# Side-chain swaps in an antibody Fv against the Rieske iron-sulfur subunit

The target was the Rieske iron-sulfur subunit of the cytochrome bc1 complex.

Target sequence: METVPTGSPTARRRTVLRGAALASVAGTGLAACSTDGDGGKTPATPTAPVDLGAETEVPKGGAKLYRDANVVVSRSEDGALKAFSTICTHAGCALNKLSGTTLTCPCHGSEFDARTGKVLQAPATEPLHTLSVEAKDGRIVAGPKA

Starting Fv, numbered sequentially along each chain: VH: EVQLQESGPSLVKPSQTLSLTCSVTGDSITSNMWSWIRKFPGNKLEYMGYIFGSGRTYYHPSLKSRISITRDTSKNQHYLQLSSVTTEDTATYYCANWDLDYWGEGTLVTVSA VL: DIVLTQSPATLSVTPGDSVSLSCRASQSVEDNLHWYQQKSHESPRLLIKYASERASGIPSRFSGSGSGTDFTLSINSVETEDFGMYFCQQDYTKPYTFGGGTKLEIK

Backbone model:
């Protein structure tokens, strides 16, 4: 192994603002013991509004996973937006796969419906944390509920 | 560091069951999802299926009648069984984690009379 | 099933050349497209995940771009250790599928 550890994808690189709310208790100790410190960011639900991008990226009846922000946004067939935190309610892992409208947690296999936040597959038992979302000037902005 | 290692026979006769073991060290198999992939002669890769630490599985539809992926959490191992093999099942078999960033070394299995 | 078509099938280059490898999906996979390198007698090695994110330990000469159906892996200034097979893989829709590969070989 070179100066960079054998690479788990715990490192996510993107030009994003890092939030101040780093109070997550999830997992950094496990990964940090074995890795090069490349991105020991603990995944966290947004604590402030986040501009996610163009609203056209979320089609009617579809969903989009914003991995850097830990948010999923879905749009109903009538056009209404919903947003949820993608921090898994079982053990705090980031949900990193979205297939259609089904989110999957890589840690233990919990699955969630991106349209409703409801659990589809154990071991999680609680729904995803709901976020506020709106389309403003053609952009999707999500954040904590007031 | 997570390490995966495939083991099992390198030669299997047609109509028999191919059985392989994936041994995992450096992590508990109950904390992750584990995949089986094979590479045919000619560099064609096929995602065969996966198992979560909970035991829930997914199988490629073309293999669903012949494949079984199981686990033994006390041994920290996953197993692949592929029944009724033919020479078309000759391939190098790999186990890997969910994100496919940790792979075993692979094991060549030849199906031949 | 989503078919991933890689082109060209073979690239013959001299070390120091910069190259681009194409992966085209038969339908959108959004950003659920990943790139792997496999050298002779080795297991596949993840290079790029989610179209553009370098995996840990991957040199910066490797980069990925694209979304939806058209994806590119770029290698800036190919080094001798880069020769081998390159595969794209999608995990957007089951069954998950791989491309047919591009062989990068020394000219």
């Amino acid at each position: 192994m070179e100066t960079v550890p054998t690479g788990s994808p715990t490192a996510r690189r993107r030009t994003v603002l890092r939030g101040a709310a780093l109070a997550s208790v999830a997992g950094t100790g496990l990964a940090a013991c074995s890795t090069d410190g490349d991105g020991g960011k603990t995944p966290a639900t947004p604590t402030a509004p986040v501009d996610l991008g163009a609203e056209t990226e979320v089609p009617k009846g579809g969903a989009k996973l914003y991995r850097d922000a830990n948010v999923v946004v879905s749009r109903s067939e009538d056009g209404a937006l919903k947003a949820f935190s993608t921090i898994c309610t079982h053990a705090g892992c980031a949900l990193n796969k979205l297939s259609g409208t089904t989110l999957t947690c890589p840690c233990h296999g919990s699955e969630f419906d991106a349209r409703t936040g409801k659990v589809l597959q154990a071991p999680a038992t609680e729904p995803l944390h709901t976020l506020s979302v709106e389309a403003k000037d053609g952009r999707i902005v999500a954040g904590p509920k007031a | 560091e997570v390490q995966l290692q495939e083991s099992g026979p390198s030669l299997v006769k047609p109509s028999q069951t191919l059985s392989l073991t994936c041994s995992v060290t450096g992590d508990s198999i109950t904390s992750n999802m584990w995949s089986w992939i094979r590479k045919f002669p000619g560099n064609k890769l096929e995602y065969m299926g996966y198992i979560f630490g909970s035991g829930r599985t997914y199988y490629h539809p073309s293999l669903k009648s012949r494949i079984s992926i199981t686990r033994d959490t006390s041994k920290n191992q996953h197993y692949l069984q592929l029944s009724s093999v033919t020479t078309e099942d000759t391939a190098t078999y790999y186990c890997a984690n969910w994100d496919l960033d940790y792979w075993g070394e692979g094991t060549l299995v030849t199906v031949s009379a | 099933d989503i078919v991933l078509t890689q082109s060209p099938a073979t690239l013959s280059v001299t070390p120091g050349d910069s190259v681009s490898l194409s992966c085209r999906a038969s339908q959108s996979v959004e950003d659920n497209l990943h790139w792997y390198q496999q050298k002779s007698h080795e297991s596949p090695r993840l290079l790029i995940k989610y179209a553009s994110e370098r995996a840990s330990g991957i040199p910066s000469r490797f980069s990925g771009s694209g979304s939806g159906t058209d994806f590119t892996l770029s290698i800036n200034s190919v080094e001798t250790e880069d020769f081998g097979m390159y595969f794209c893989q999608q995990d957007y829709t089951k069954p998950y599928t791989f491309g047919g590969g591009t062989k990068l070989e020394i000219k």

All structures and binding changes described here were computed predictions, not measurements.

## 1. Heavy-chain Y102I

The first candidate carried Y102I in heavy-chain CDR-H3, where the tyrosine only grazed target S8. Against the starting design, it lost on predicted affinity.

The isoleucine found no lasting partner, and the Fv shifted, with light-chain Y50 picking up a hydrogen bond to target R67. These contacts did not explain the loss. The starting design remained the current lead.

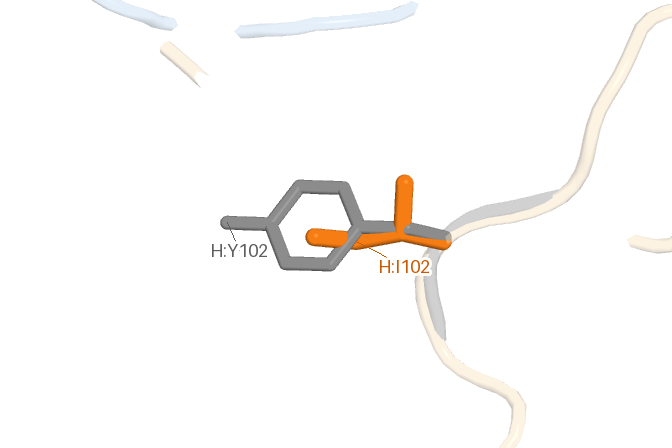
Heavy-chain Y102I, with the old side chain in gray overlaid on the new pose and the new one in orange; target residues, blue in close-ups, were too distant to draw. Only one of the repeated predictions is pictured each time, with dashes for its possible hydrogen bonds; the text follows the consensus of the predictions, so the two can differ.

## 2. Heavy-chain W98L

Heavy-chain W98, in CDR-H3, hydrogen-bonded to target N96 and lay against target K97, T104 and P106. Carrying W98L, the binder was predicted to bind far worse than the current lead.

The candidate could not be placed reliably on the target and was dropped. Leucine lacks both the broad ring and the NH donor of tryptophan, so the starting pose may have depended on one or both.

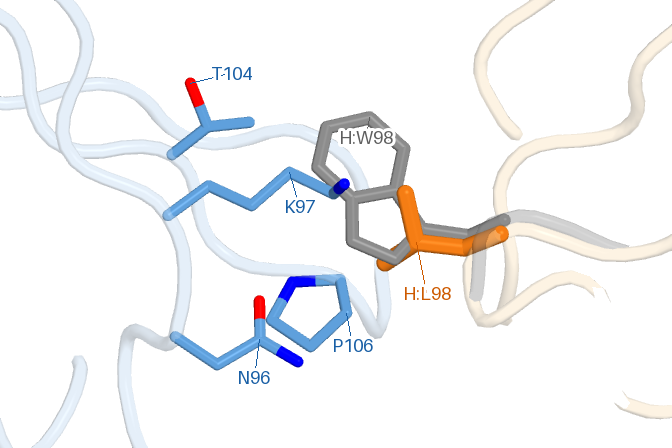
Heavy-chain W98L, overlaid on the earlier pose, with target N96, K97, T104 and P106.

## 3. Light-chain N32L/Y92W

Light-chain N32, in CDR-L1, hydrogen-bonded to target R67 and the backbone of target L98, while the backbone of light-chain Y92, in CDR-L3, bonded to target S99. N32L/Y92W rendered the binder far less potent at binding in the prediction.

No trustworthy pose emerged, and neither swap was kept. Leucine cannot reproduce asparagine's side-chain hydrogen bonds, which is a plausible cause, but the bulkier tryptophan could also have contributed.

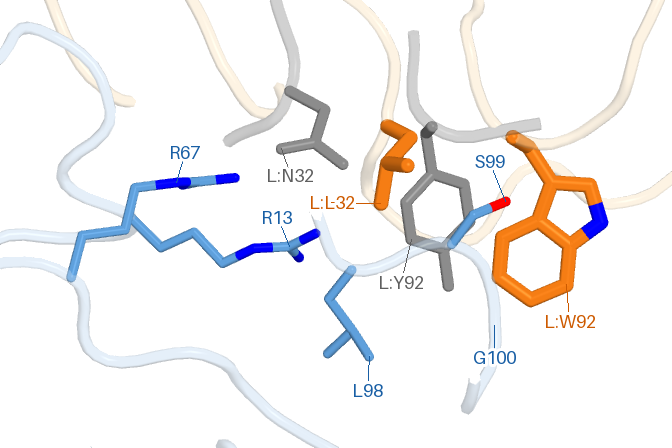
Light-chain N32L/Y92W with target R13, R67, L98, S99 and G100.

## 4. Light-chain Y50W

Light-chain Y50, in CDR-L2, rested against target R67 and hydrogen-bonded to the backbone of target N96. The Y50W candidate seemed, as modelled, to bind more strongly than the current lead.

The Fv adopted a different pose, with the tryptophan against target R67, N96 and K97. Arginine and lysine have long carbon stems that pack well on aromatic rings, so the wider surface probably outweighed the lost hydrogen bond. Y50W was carried forward.

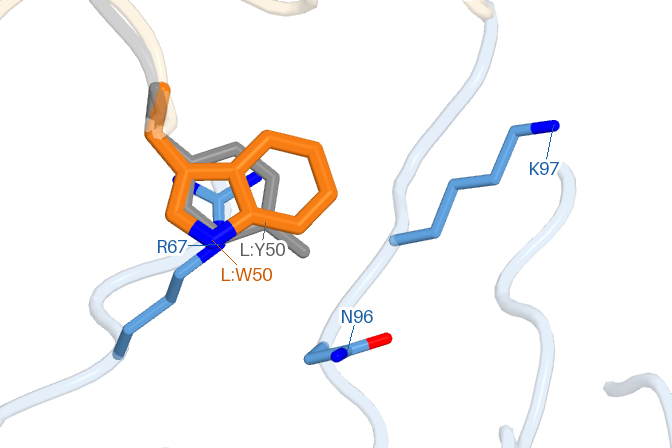
Light-chain Y50W, with the old binder overlaid on the new pose, beside target R67, N96 and K97.

## 5. Light-chain D91Q

Light-chain D91, in CDR-L3, hydrogen-bonded through its own backbone to target K97, with which it had formed a salt bridge in the starting pose. With D91Q on the binder, computed affinity decreased sharply relative to the current lead.

The candidate had no dependable pose and was discarded. Glutamine could make the same backbone bond, so that contact alone did not explain the drop. A short, negatively charged side chain may still have mattered near the lysine.

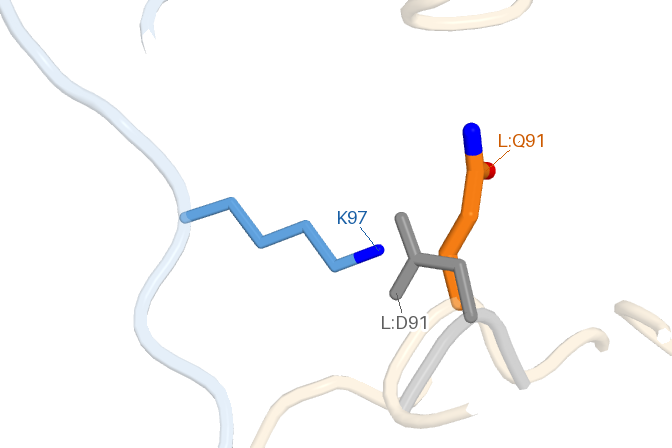
Light-chain D91Q, overlaid on the earlier pose, with target K97.

## 6. Heavy-chain N32R

Heavy-chain N32, in CDR-H1, made only glancing contact with target P106 and C107. Against the current lead, the N32R candidate won on predicted affinity by a wide margin.

The arginine settled against target C107 and the pose moved. Light-chain N32 gained a hydrogen bond to target S99, while heavy-chain W98 left target K97 and heavy-chain D99 lost its bond to target N96. With no new salt bridge, the benefit probably came from arginine's reach and the repositioning. The swap was kept.

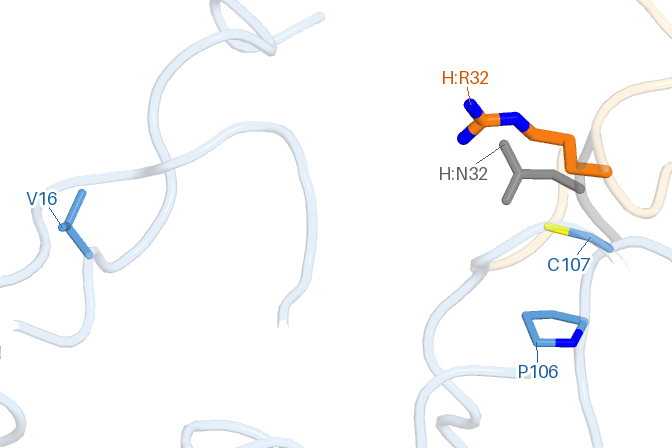
Heavy-chain N32R with target V16, P106 and C107.

## 7. Heavy-chain W98T/light-chain T93D

By now heavy-chain W98 touched target N96 and P106, while light-chain T93, in CDR-L3, had no consistent partner. Carrying W98T/T93D, the binder was expected to bind better than the current lead.

Neither new residue held a stable contact, but in the adjusted pose heavy-chain D101 formed a salt bridge with target R12 and light-chain N32 met target K97. The tryptophan had already shed contacts, perhaps making it more dispensable than when leucine was tried. Both swaps were carried forward, and neither could be credited alone.

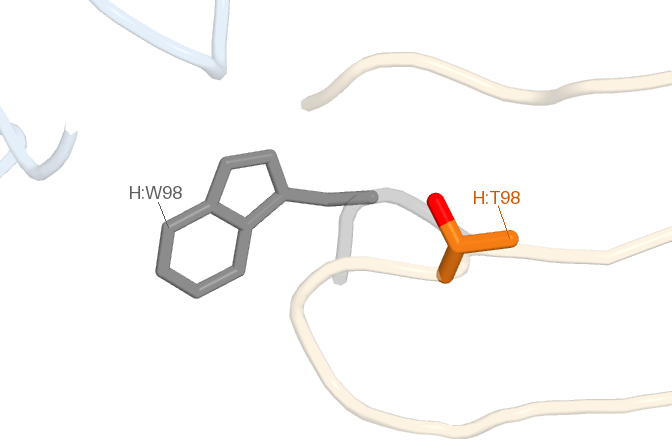
Heavy-chain W98T, with the old binder overlaid on the new pose and no target residue near enough to draw.

## 8. Light-chain S56N

Light-chain S56, in CDR-L2, just brushed target R14. The S56N candidate appeared in the prediction to bind about as strongly as the current lead.

The pose shifted, and the asparagine made no persistent contact. Exchanging small polar residues at the rim probably put little at stake. The swap was not adopted.

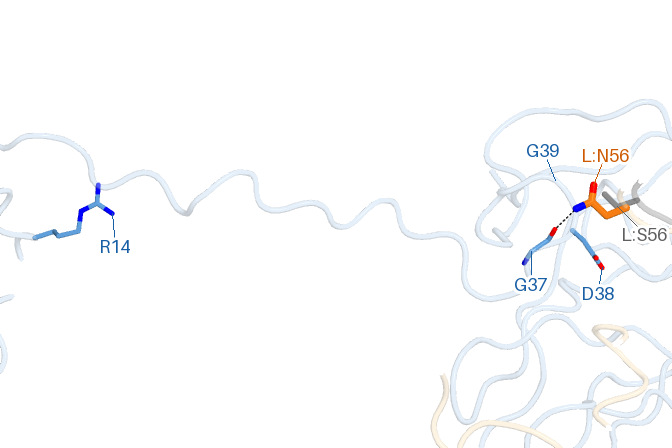
Light-chain S56N with target R14, G37, D38 and G39.

## 9. Heavy-chain D101E

Heavy-chain D101, in CDR-H3, sat against target R12 and formed a salt bridge with it. With D101E on the binder, computed affinity matched that of the current lead.

The longer acid instead touched target V16 and hydrogen-bonded to the backbone of target G19, while the shift brought heavy-chain T98 onto target P106. The new contacts may have offset the lost one. The current lead kept its aspartate.

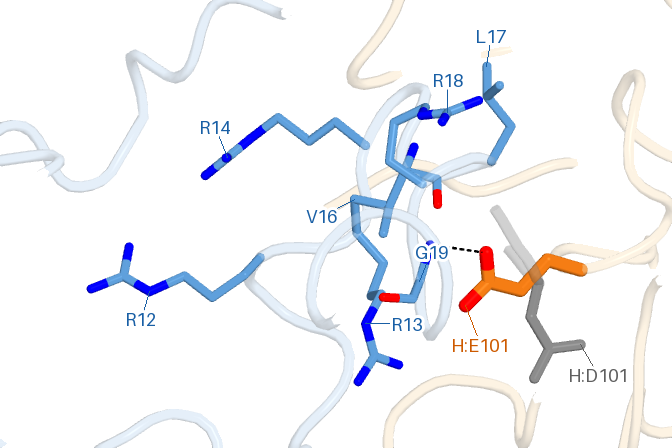
Heavy-chain D101E with nearby target residues including R12, R14, V16 and G19.

## 10. Heavy-chain D101W

D101W replaced the same heavy-chain aspartate, the partner of target R12, with a large neutral ring. It left the binder neither more nor less potent in modelled binding.

The tryptophan had no regular target contact, and heavy-chain T98 again reached target P106 as the pose moved. Together with D101E, this suggested that the salt bridge was replaceable. The swap was set aside.

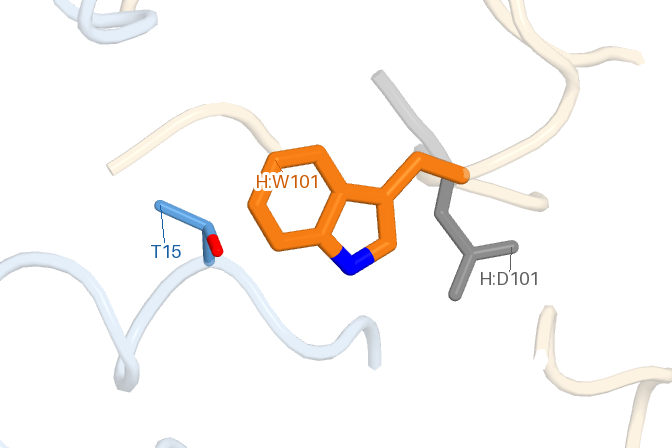
Heavy-chain D101W, with the old binder overlaid on the new pose, beside target T15.

## 11. Light-chain N32D

Light-chain N32 now lay against target K97 and hydrogen-bonded to target S99 and the backbone of target L98. Against the current lead, the N32D candidate lost heavily on predicted affinity.

The aspartate traded those contacts for a salt bridge with target R67. The displaced Fv also lost the bonds from heavy-chain R56 and light-chain E30 to the target backbone at A122 and G100, respectively, and the bridge from heavy-chain D101 to target R12.

Aspartate has nearly asparagine's shape but lacks its amide donor, as did the leucine tried earlier. That donor was probably important, and the new charge may also have drawn the loop away. The asparagine stayed.

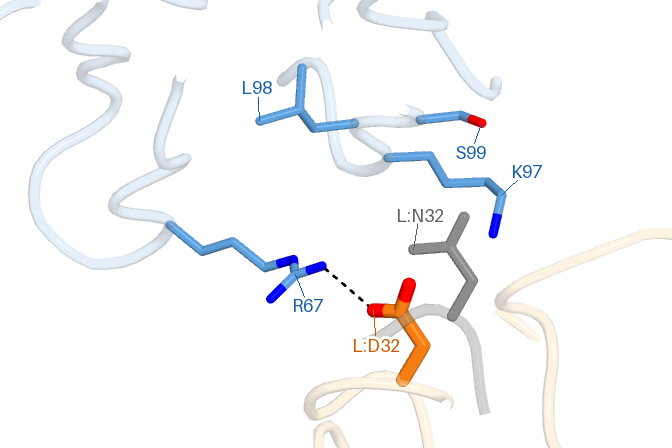
Light-chain N32D with target R67, K97, L98 and S99.

## 12. Heavy-chain F52Y/R56D

In CDR-H2, heavy-chain F52 covered target P106, H108 and G109. Heavy-chain R56 touched target G109 and Q121 and hydrogen-bonded to the target backbone at G109 and A122. Carrying F52Y/R56D, the binder was predicted to bind far worse than the current lead.

The tyrosine retained only target G109, and the aspartate disengaged. Heavy-chain M33 moved against target H108 and G109, but heavy-chain M33, G53 and S54 lost their respective bonds to the backbone of target P106, C107 and H108.

Aspartate cannot donate to backbone carbonyls as arginine does, and tyrosine's hydroxyl may have crowded the loop. Their effects could not be separated, and both were rejected.

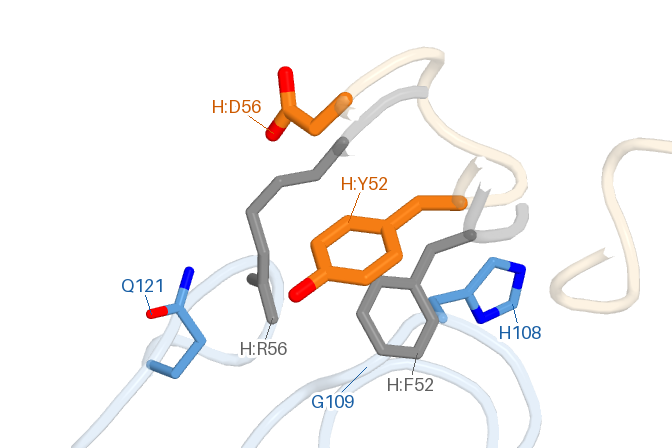
Heavy-chain F52Y/R56D, with the old binder overlaid on the new pose, beside target H108, G109 and Q121.

## 13. Heavy-chain F52L

F52L changed only the heavy-chain phenylalanine that covered target P106, H108 and G109. As modelled, this candidate seemed to bind less strongly than the current lead.

Leucine still met target H108 and G109 but missed P106. In the altered pose, heavy-chain S54 lost its bond to target H108, and heavy-chain R56 lost its packing against target G109 and its bond to target A122. The flat ring likely helped seat its neighbours, and it was retained.

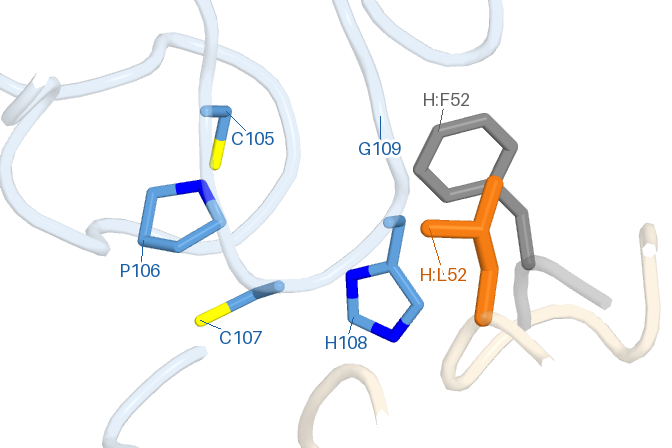
Heavy-chain F52L with target C105, P106, C107, H108 and G109.

## 14. Heavy-chain T30N

Heavy-chain T30, in CDR-H1, used its backbone to hydrogen-bond to target H108. With T30N on the binder, expected affinity was level with that of the current lead.

Asparagine preserved the bond, presumably because it needed no particular side chain. The pose shifted and heavy-chain D101 lost its bridge to target R12, without evident cost. The swap was not taken forward.

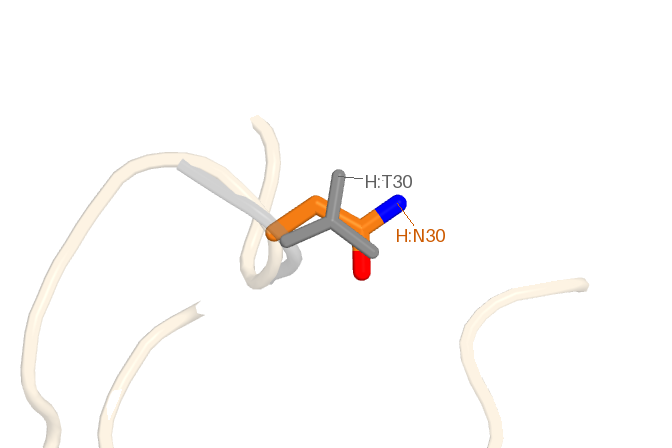
Heavy-chain T30N, with no target residue near enough to draw.

## 15. Heavy-chain Y102S

In the current lead, heavy-chain Y102 of CDR-H3 leaned against target R14. Y102S made the binder neither more nor less potent in predicted binding.

The serine held no target contact, and the shifted pose again lacked the bridge from heavy-chain D101 to target R12. The ring apparently added little here. Isoleucine had been unfavorable at this position, but in a different design and pose. The current lead was unchanged.

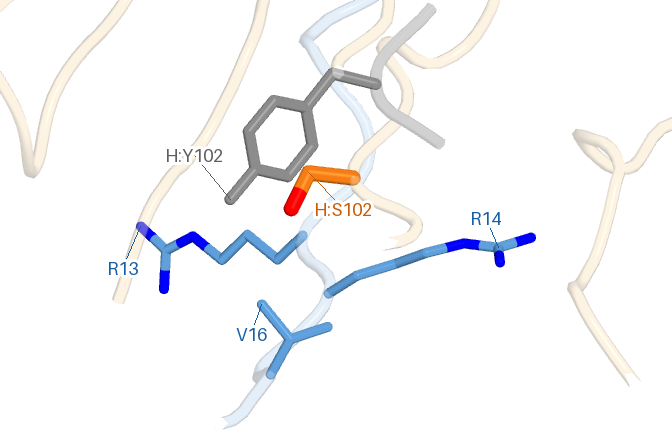
Heavy-chain Y102S with target R13, R14 and V16.

## The best design and what the target wants

The best design combined heavy-chain N32R/W98T with light-chain Y50W/T93D. It was predicted to bind far better than the starting Fv, with a confidently modelled interface.

Final Fv: VH: EVQLQESGPSLVKPSQTLSLTCSVTGDSITSRMWSWIRKFPGNKLEYMGYIFGSGRTYYHPSLKSRISITRDTSKNQHYLQLSSVTTEDTATYYCANTDLDYWGEGTLVTVSA VL: DIVLTQSPATLSVTPGDSVSLSCRASQSVEDNLHWYQQKSHESPRLLIKWASERASGIPSRFSGSGSGTDFTLSINSVETEDFGMYFCQQDYDKPYTFGGGTKLEIK

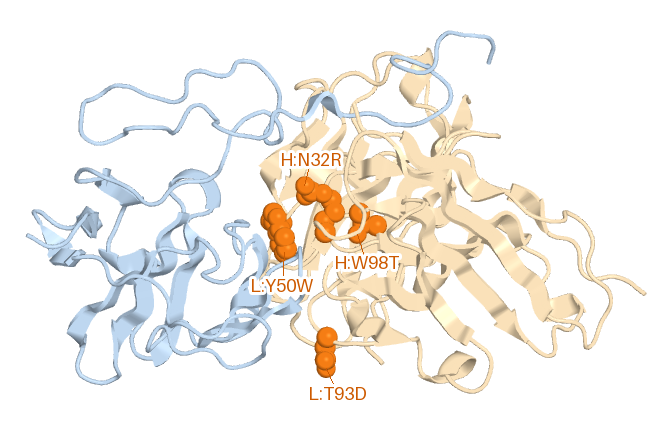
The whole final complex, with the target in pale blue, the binder in pale orange and the side chains that differ from the start as orange spheres.

The predictions favored a grip on two patches. Around target R67 and N96 to G100, they preferred a broad aromatic at light-chain 50, a neutral amide at light-chain 32 and aspartate over glutamine at light-chain 91. Light-chain D31 supplied a salt bridge to target R67, though it was never varied.

At target P106 to G109, they favored phenylalanine at heavy-chain 52, flanked by hydrogen bonds to the target backbone. Arginine probably suited heavy-chain 56, although it was changed only in a pair. Arginine at heavy-chain 32 brought a large predicted gain, perhaps through the pose, since it was not among the final steady contacts.

Light-chain 56 and heavy-chain 30 and 101 tolerated the swaps tried, while results at heavy-chain 98 and 102 varied with the replacement and the surrounding design. The predictions argued against shrinking the ring at heavy-chain 52, disturbing the backbone bonds around it, or giving up the amide at light-chain 32, even for a new salt bridge.